Q: How does the starting design sit on its target, a DUF2508 domain-containing protein from Peptostreptococcaceae?

Target: MTYINFFKKEIDEEDQLINELRNAYSDLKSAESFFQSVKDPDLVDYAVFRLEAAKSRYSYFLKKAKESGVKSKSVYSL

Starting antibody Fv: VH: QVQLQQSGAELMKPGASVKISCKSTGYTFTDYYMEWIKQRPGHGLEWIGEIDPENGKTNYNEKFKGKATFTADTSSNTAYMQLSSLTFEDSAVYYCARLEDLYVLEIIDYWGQGTSVTVSS VL: DIVMTQSPSSLSASLGGRVTITCKASQDIDNDLGWYQHRPGKGPRLLIHYTFVLDPGIPSRFSGGGSGRDYSFNISNLEPEDIATYYCLQSYSKYTFGGGTKLEIK

Structure prediction before any mutation:
């Protein structure tokens, strides 16, 4: 039990980091798309802040993924 | 610190073959694809192809099939490119570069210093 | 293959000034575009990926933008160390570089 829980926790942390990176990337794409399409001048400041926050979050998780040694090859390459 | 260290300059004759090395330090060699890029004076940069060091699988730009051959040695963390049947058009600086693929997008992030190959009679 | 048309091929600008470099793709590349700095005798250095995301450690005076087929790269507050050749790279389908832009500072 304790050994299995320790092993699951370590795997879950790496999977969680990859999932956070994927979510951050998806949010970055969404924020960029919104910024490019915004028509209402009252939403421009929101679009800019949202995009900058998304960049910051993406950059953070990219850095963490690189530091933790997460494997950097697509599963399809196996 | 990620570093890609390439072998030194080569002076070659037409018809010969040359092998360029790219030694990796500061990261897990088999976790990243290795890219090879050609820079001819006045012609910019061209992608030659890539190798997966873990299993030796390669993917070549069609233009360079039959010209370039990639190998990798996981015991020395070194990738190699061999150029065969050299011509004057093969005179260039050649780079190795690492591909970052963290399941979201592909980024060529670190490059070697370049290896100059000069083909002359 | 995706053709990247980069312009201008060369630039001359003053210290503290601003320059703009553009790349046009032969098809939509979905922001899969990077910008690289190449100083003679060294390997290229990644500055920007995904059109506008600065690589860690790159100063904010470098910036990128665009979408679809049309992309731009800017350097503000030019410094002597910015003397280099700059390349765009599309990574949407394999890898294709722009022709490069040689920047000189007068």
């Amino acid at each position: 039990m304790t050994y299995i829980n320790f092993f699951k926790k370590e795997i879950d942390e790496e999977d969680q980091l990859i999932n956070e990176l994927r979510n951050a990337y998806s949010d970055l794409k969404s924020a960029e798309s919104f910024f490019q399409s915004v028509k209402d001048p009252d939403l421009v400041d929101y679009a800019v802040f949202r995009l900058e926050a998304a960049k910051s979050r993406y950059s953070y998780f990219l850095k963490k993924a690189k530091e933790s040694g997460v494997k950097s090859k697509s599963v399809y390459s196996l | 610190q990620v570093q890609l260290q390439q072998s030194g300059a080569e002076l070659m004759k037409p018809g010969a073959s040359v092998k360029i090395s790219c030694k990796s330090t500061g990261y897990t060699f088999t976790d990243y694809y290795m890219e090879w890029i050609k820079q001819r004076p006045g012609h910019g940069l061209e992608w030659i192809g890539e190798i997966d060091p873990e299993n030796g699988k390669t993917n070549y730009n069609e233009k360079f099939k039959g010209k370039a051959t990639f190998t990798a040695d996981t015991s020395s963390n070194t990738a190699y490119m061999q150029l065969s049947s050299l011509t004057f058009e093969d005179s260039a600086v050649y780079y190795c570069a690492r591909l970052e693929d963290l399941y979201v997008l592909e980024i060529i992030d670190y490059w070697g210093q370049g290896t100059s190959v000069t083909v002359s009679s | 293959d995706i053709v990247m048309t980069q312009s201008p091929s060369s630039l001359s600008a003053s210290l503290g000034g601003r320059v703009t470099i553009t790349c046009k793709a032969s098809q939509d590349i979905d922001n899969d575009l990077g910008w690289y700095q190449h100083r003679p005798g060294k390997g290229p250095r990644l500055l920007i990926h995904y059109t506008f995301v600065l690589d860690p450690g790159i100063p904010s005076r470098f910036s990128g933008g665009g979408s679809g087929r049309d992309y731009s790269f800017n350097i503000s507050n030019l410094e002597p160390e910015d003397i280099a050749t700059y390349y765009c790279l599309q990574s949407y389908s394999k890898y294709t570089f722009g022709g490069g832009t040689k920047l000189e500072i007068k």

A: Every structure and outcome here is computed, with no measured affinity behind it. H: and L: mark the heavy and light chains, numbered sequentially, and target residues have no prefix. H:D52 and H:E54 form salt bridges with a target loop carrying K71 and K73. CDR-H3 spans that loop and the helical residues L21 and Y25, while CDR-L2 covers L28, K55 and Y58.

Q: What does the first round, D to G at position H:101, do?

A: Predicted affinity is about level, so the start remains the incumbent, the design to beat. Glycine keeps the backbone hydrogen bond to S72 but loses those to K73 and S74. A new bond from H:D31 to K73 may compensate.

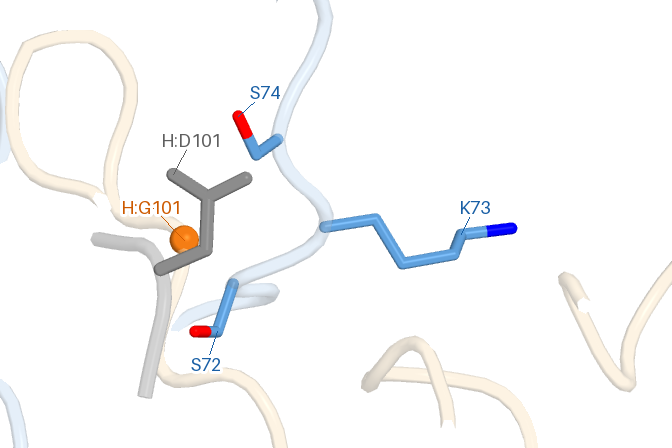
D to G at position H:101 near S72, K73 and S74, with the old side chain gray, the new orange and the target blue. The close-ups each come from a single predicted structure, whose polar contacts are dashed; a bond that most other predictions lack is treated as absent in the text.

Q: And L to K at position H:102 with N to Y at position L:31?

A: Predicted affinity falls. The leucine lay against L21 and S72, and the asparagine bonded to E32. A charge beside L21 may be unwelcome, but the variant cannot be placed reliably.

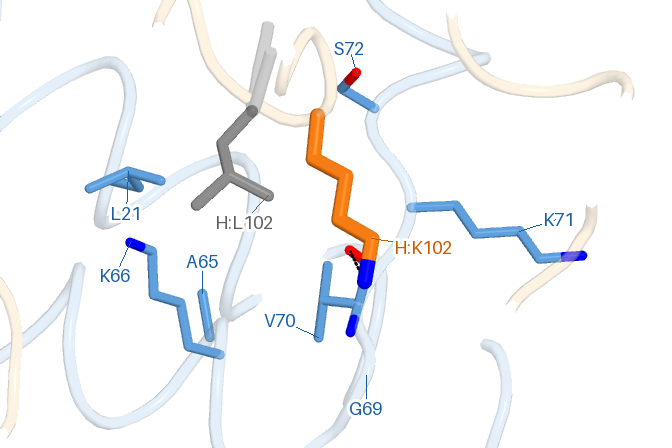
L to K at position H:102, near L21, A65, V70 and S72.

Q: What about E to T at position H:100, L to I at position H:105 and V to I at position L:53?

A: This is expected to be a stronger binder and becomes the incumbent. The pose shifts, and the larger L:I53 reaches L28 and K55 as well as Y58. H:T100 only grazes S72 and H:I105 loses Y25, so fuller light-chain packing is a plausible cause, though no replacement is isolated.

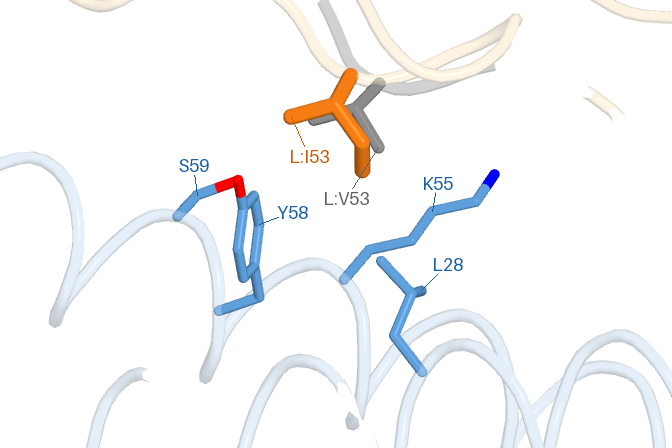
V to I at position L:53, near L28, K55 and Y58.

Q: Next, Y to F at position H:33, I to L at position L:53 and D to G at position L:55?

A: Predicted affinity falls sharply, and no dependable pose emerges. H:Y33 only brushed K73, so reshaping L:I53 or removing the salt bridge from L:D55 to K66 may matter more.

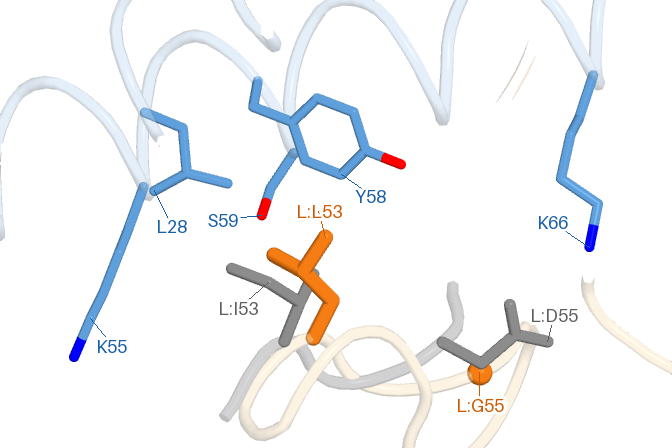
I to L at position L:53 and D to G at position L:55, overlaid on the earlier pose near L28, Y58 and K66.

Q: What of D to G at position H:101 with Y to R at position L:92?

A: Predicted affinity rises, and both carry forward. In a shifted pose, H:G101 bonds backbone to backbone with S72 and K73, and H:E54 gains a salt bridge to K71. Glycine's flexibility may help the loops meet. Yet it made no clear difference in the starting design, and position L:92 has no lasting contact before or after, so the credit is unresolved.

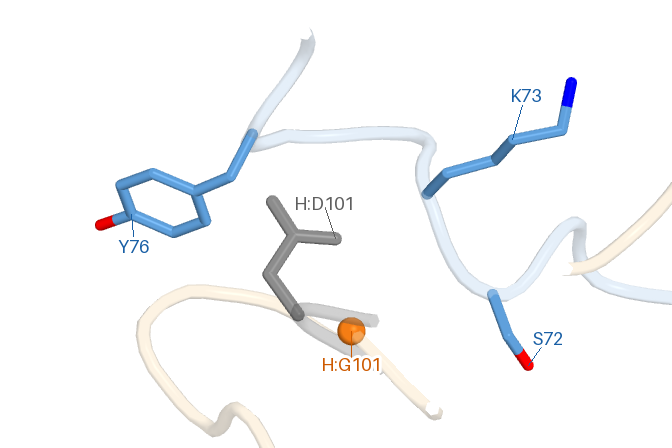
D to G at position H:101, near S72, K73 and Y76.

Q: And Y to L at position H:32 alone?

A: A much weaker binder is expected. The tyrosine rested on S72, whereas leucine finds no stable partner, and the links from H:D31 to S72 and H:E54 to K71 go too. Tyrosine seems to support the hold on this loop.

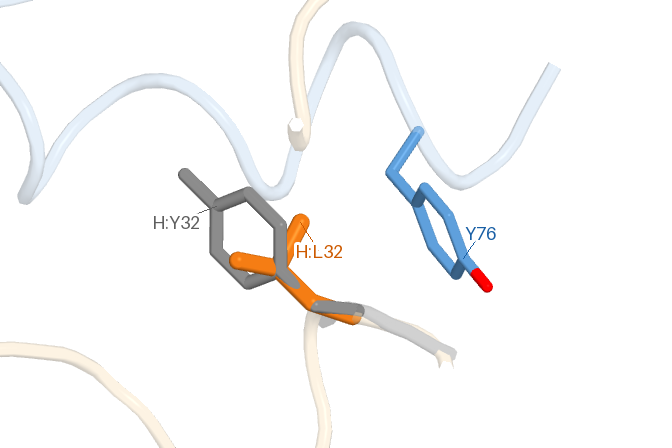
Y to L at position H:32 near Y76, with the old binder overlaid on the new pose.

Q: How about L to N at position H:102, Y to D at position H:103 and F to L at position L:52?

A: Predicted affinity falls steeply. H:N102 only skims L21, H:D103 trades packing on R22 and Y25 for a salt bridge to R22, and L:L52 keeps K55 but loses L28, E32 and L51. The added charge pairing apparently cannot repay the lost nonpolar contact.

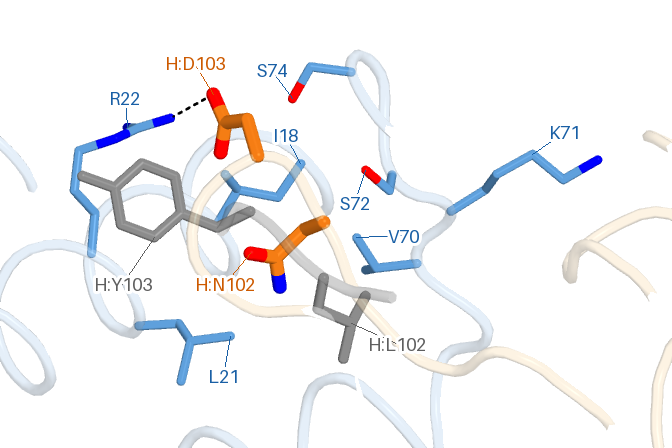
L to N at position H:102 and Y to D at position H:103, near L21, R22 and S72.

Q: What follows from Y to F at positions H:32 and H:103, with I to V at position H:105?

A: This is expected to be a far weaker binder. H:F32 moves from S72 to K71, H:F103 leaves Y25 for I18 and L21, and the shorter H:V105 loses L21 and Y58. Even conservative replacements seem to upset the fit when combined.

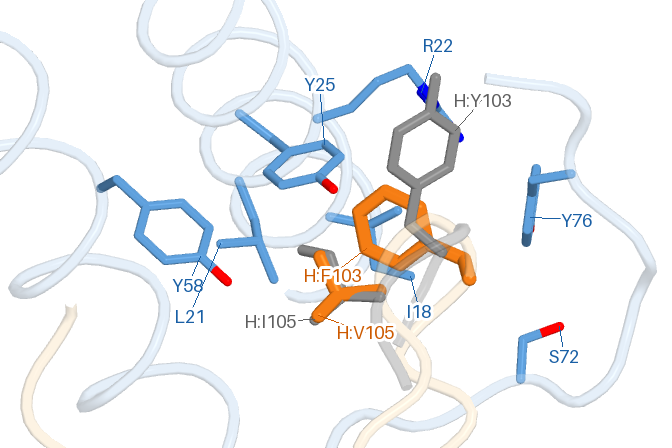
Y to F at position H:103 and I to V at position H:105, near L21, R22, Y25 and Y58.

Q: And I to D at position H:107, N to D at position L:31 and F to I at position L:52?

A: The fall in predicted affinity is large, with no trustworthy pose to explain it. Possibly the aspartates are ill suited beside nonpolar L62 and acidic E32, and isoleucine covers less helix than the ring did.

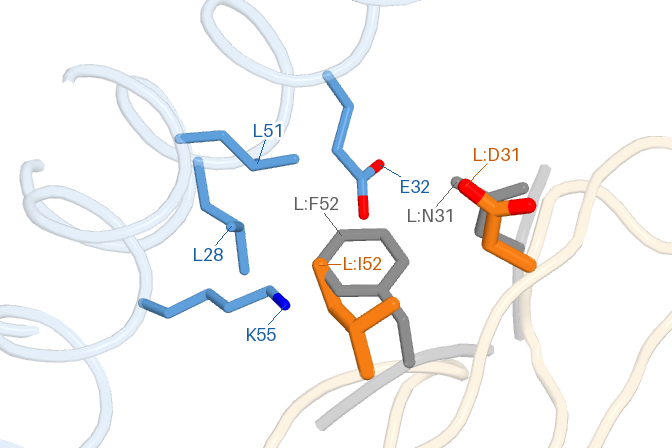
F to I at position L:52 and N to D at position L:31, near L28, E32, L51 and K55.

Q: What about T to E at position H:100, I to P at position H:105 and K to L at position L:94?

A: Predicted affinity falls. H:E100 loses the contact with K66, and H:P105 gives up L21, Y25 and Y58, perhaps because proline constrains the loop. Position L:94 has no settled contact either way.

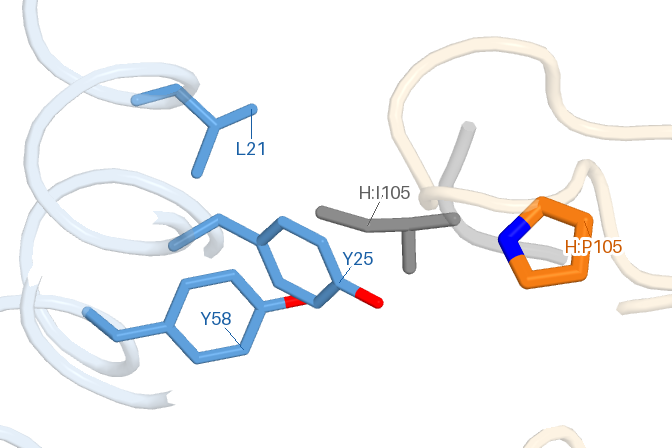
I to P at position H:105, near L21, Y25 and Y58.

Q: Then R to Q at position H:98, L to W at position H:102 and I to W at position H:105?

A: The variant is expected to be a much weaker binder, and its pose is uncertain. Glutamine removes a positive charge near K66, but two tryptophans may be too bulky for the space around L21.

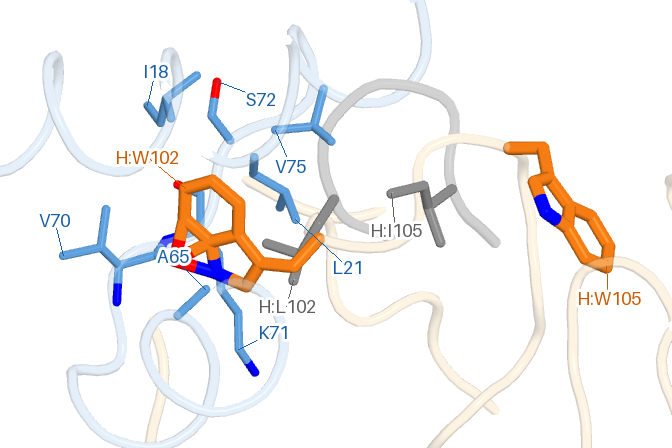
L to W at position H:102 and I to W at position H:105, near I18, L21 and V70.

Q: How does Y to R at position H:103 fare alone?

A: Predicted affinity falls a long way. The tyrosine lay on R22 and Y25, while arginine turns to Y76. Plausibly the ring suits that patch, and a positive charge is repelled by R22.

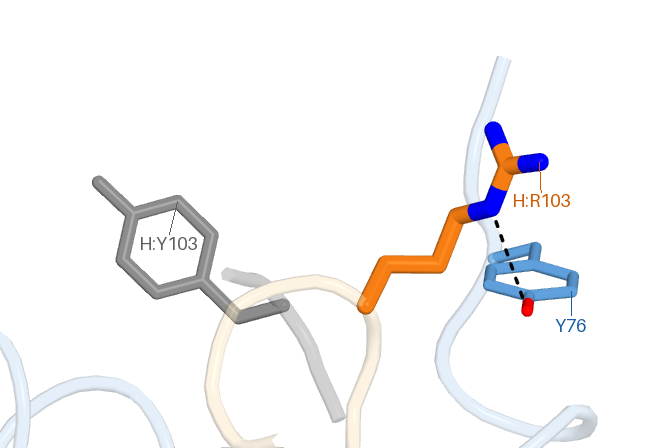
Y to R at position H:103 near Y76, with the old binder overlaid on the new pose.

Q: And F to D at position L:52 with I to Q at position L:53?

A: A far weaker binder is predicted, in a different pose. Both old residues pressed against L28 and K55, and neither polar replacement holds a contact, which suggests this nonpolar pair anchors the light chain.

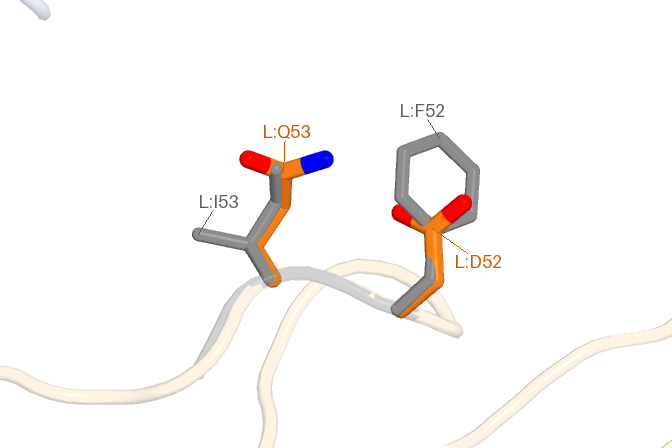
F to D at position L:52 and I to Q at position L:53, with the old binder overlaid on the new pose and no target residue near enough to draw.

Q: What of D to N at position H:31, N to Y at position H:59 and R to Y at position H:98?

A: This is expected to be a weaker binder. H:N31 keeps K71 but loses the backbone bond to S72, and neither tyrosine engages the target. H:G101 also loses its backbone pairing, which may outweigh any relief of repulsion between H:R98 and K66.

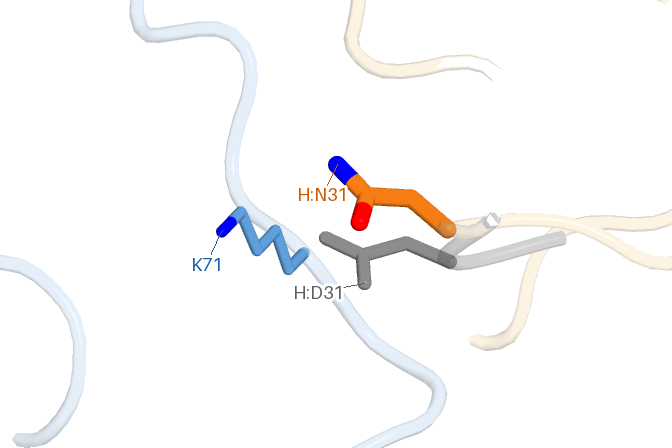
D to N at position H:31 near K71, with the old binder overlaid on the new pose.

Q: How about Y to L at position H:32 with I to L at positions H:105 and H:107?

A: Predicted affinity falls heavily. The pose shifts, H:L32 loses S72, H:L107 loses L62, and H:L105 merely brushes Y58 and L62. The H:32 replacement was very costly alone, so the share of the other two is unclear.

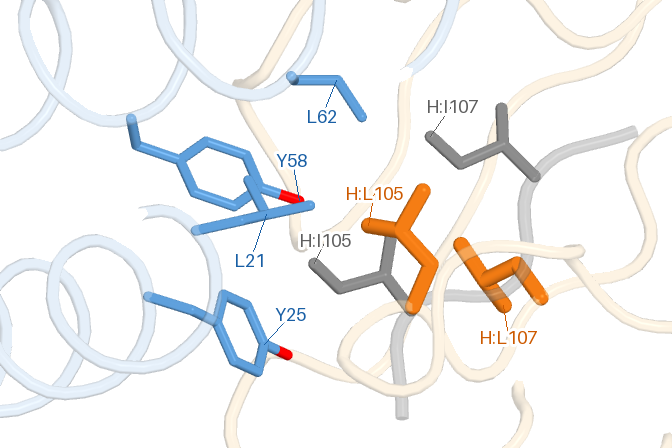
I to L at positions H:105 and H:107, near L21, Y25, Y58 and L62.

Q: And D to R at position H:31?

A: Predicted affinity rises, making this the incumbent. Aspartate lay against K71, whereas arginine rests on G69 and bonds to its backbone, keeping the backbone bond to S72. Its length and hydrogen-bond donors probably suit this loop, despite the nearby lysines. Meanwhile H:Y32 gains a bond to the K66 backbone, and H:E50 takes over the K73 salt bridge from H:D52.

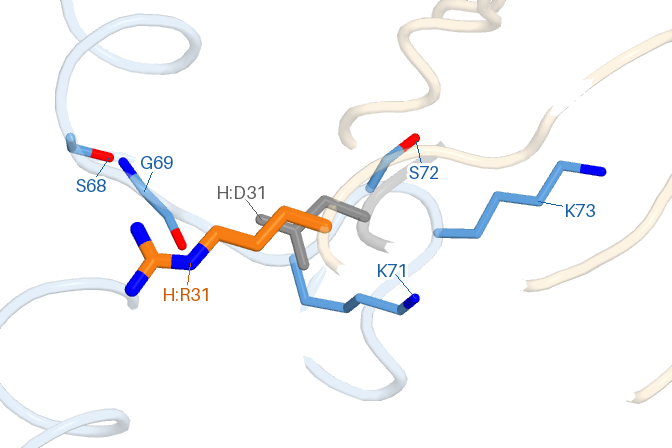
D to R at position H:31, near G69, K71 and S72.

Q: Which design is best overall?

A: The incumbent from that round: VH: QVQLQQSGAELMKPGASVKISCKSTGYTFTRYYMEWIKQRPGHGLEWIGEIDPENGKTNYNEKFKGKATFTADTSSNTAYMQLSSLTFEDSAVYYCARLTGLYVIEIIDYWGQGTSVTVSS VL: DIVMTQSPSSLSASLGGRVTITCKASQDIDNDLGWYQHRPGKGPRLLIHYTFILDPGIPSRFSGGGSGRDYSFNISNLEPEDIATYYCLQSRSKYTFGGGTKLEIK

It carries H:R31, H:T100, H:G101, H:I105, L:I53 and L:R92. It is expected to be a far stronger binder than the start, with moderate confidence in the modelled interface.

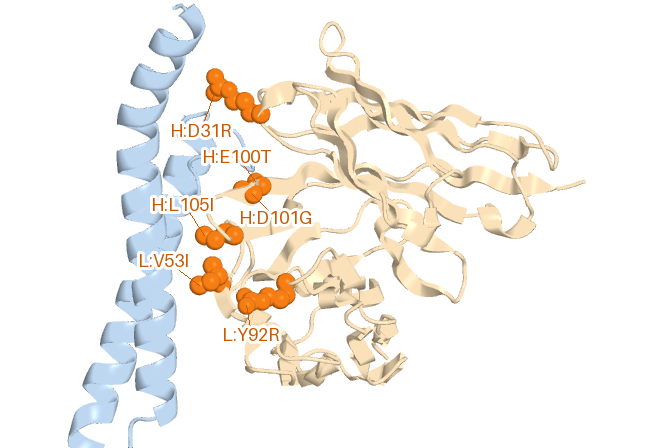
The whole final complex, with the target pale blue, the binder pale orange and side chains that differ from the start as orange spheres.

Q: So what does this target want from a binder?

A: On the helices, the predictions favor closely fitted aliphatic and aromatic side chains: H:L102 and H:I105 against L21, H:Y103 on R22 and Y25, H:I107 on L62, and L:F52 and L:I53 over L28 and K55. Along the loop, they favor backbone hydrogen bonds through H:G101 and H:R31, tyrosine at H:32, and acidic CDR-H2 partners for K71 and K73.

They disfavor charged, polar or oversized replacements in the nonpolar patch, and losing either tyrosine at H:32 or H:103. The case is clearest for H:R31, H:Y32 and H:Y103, where single replacements change the outcome. The rest is inferred from combined replacements and modelled contacts.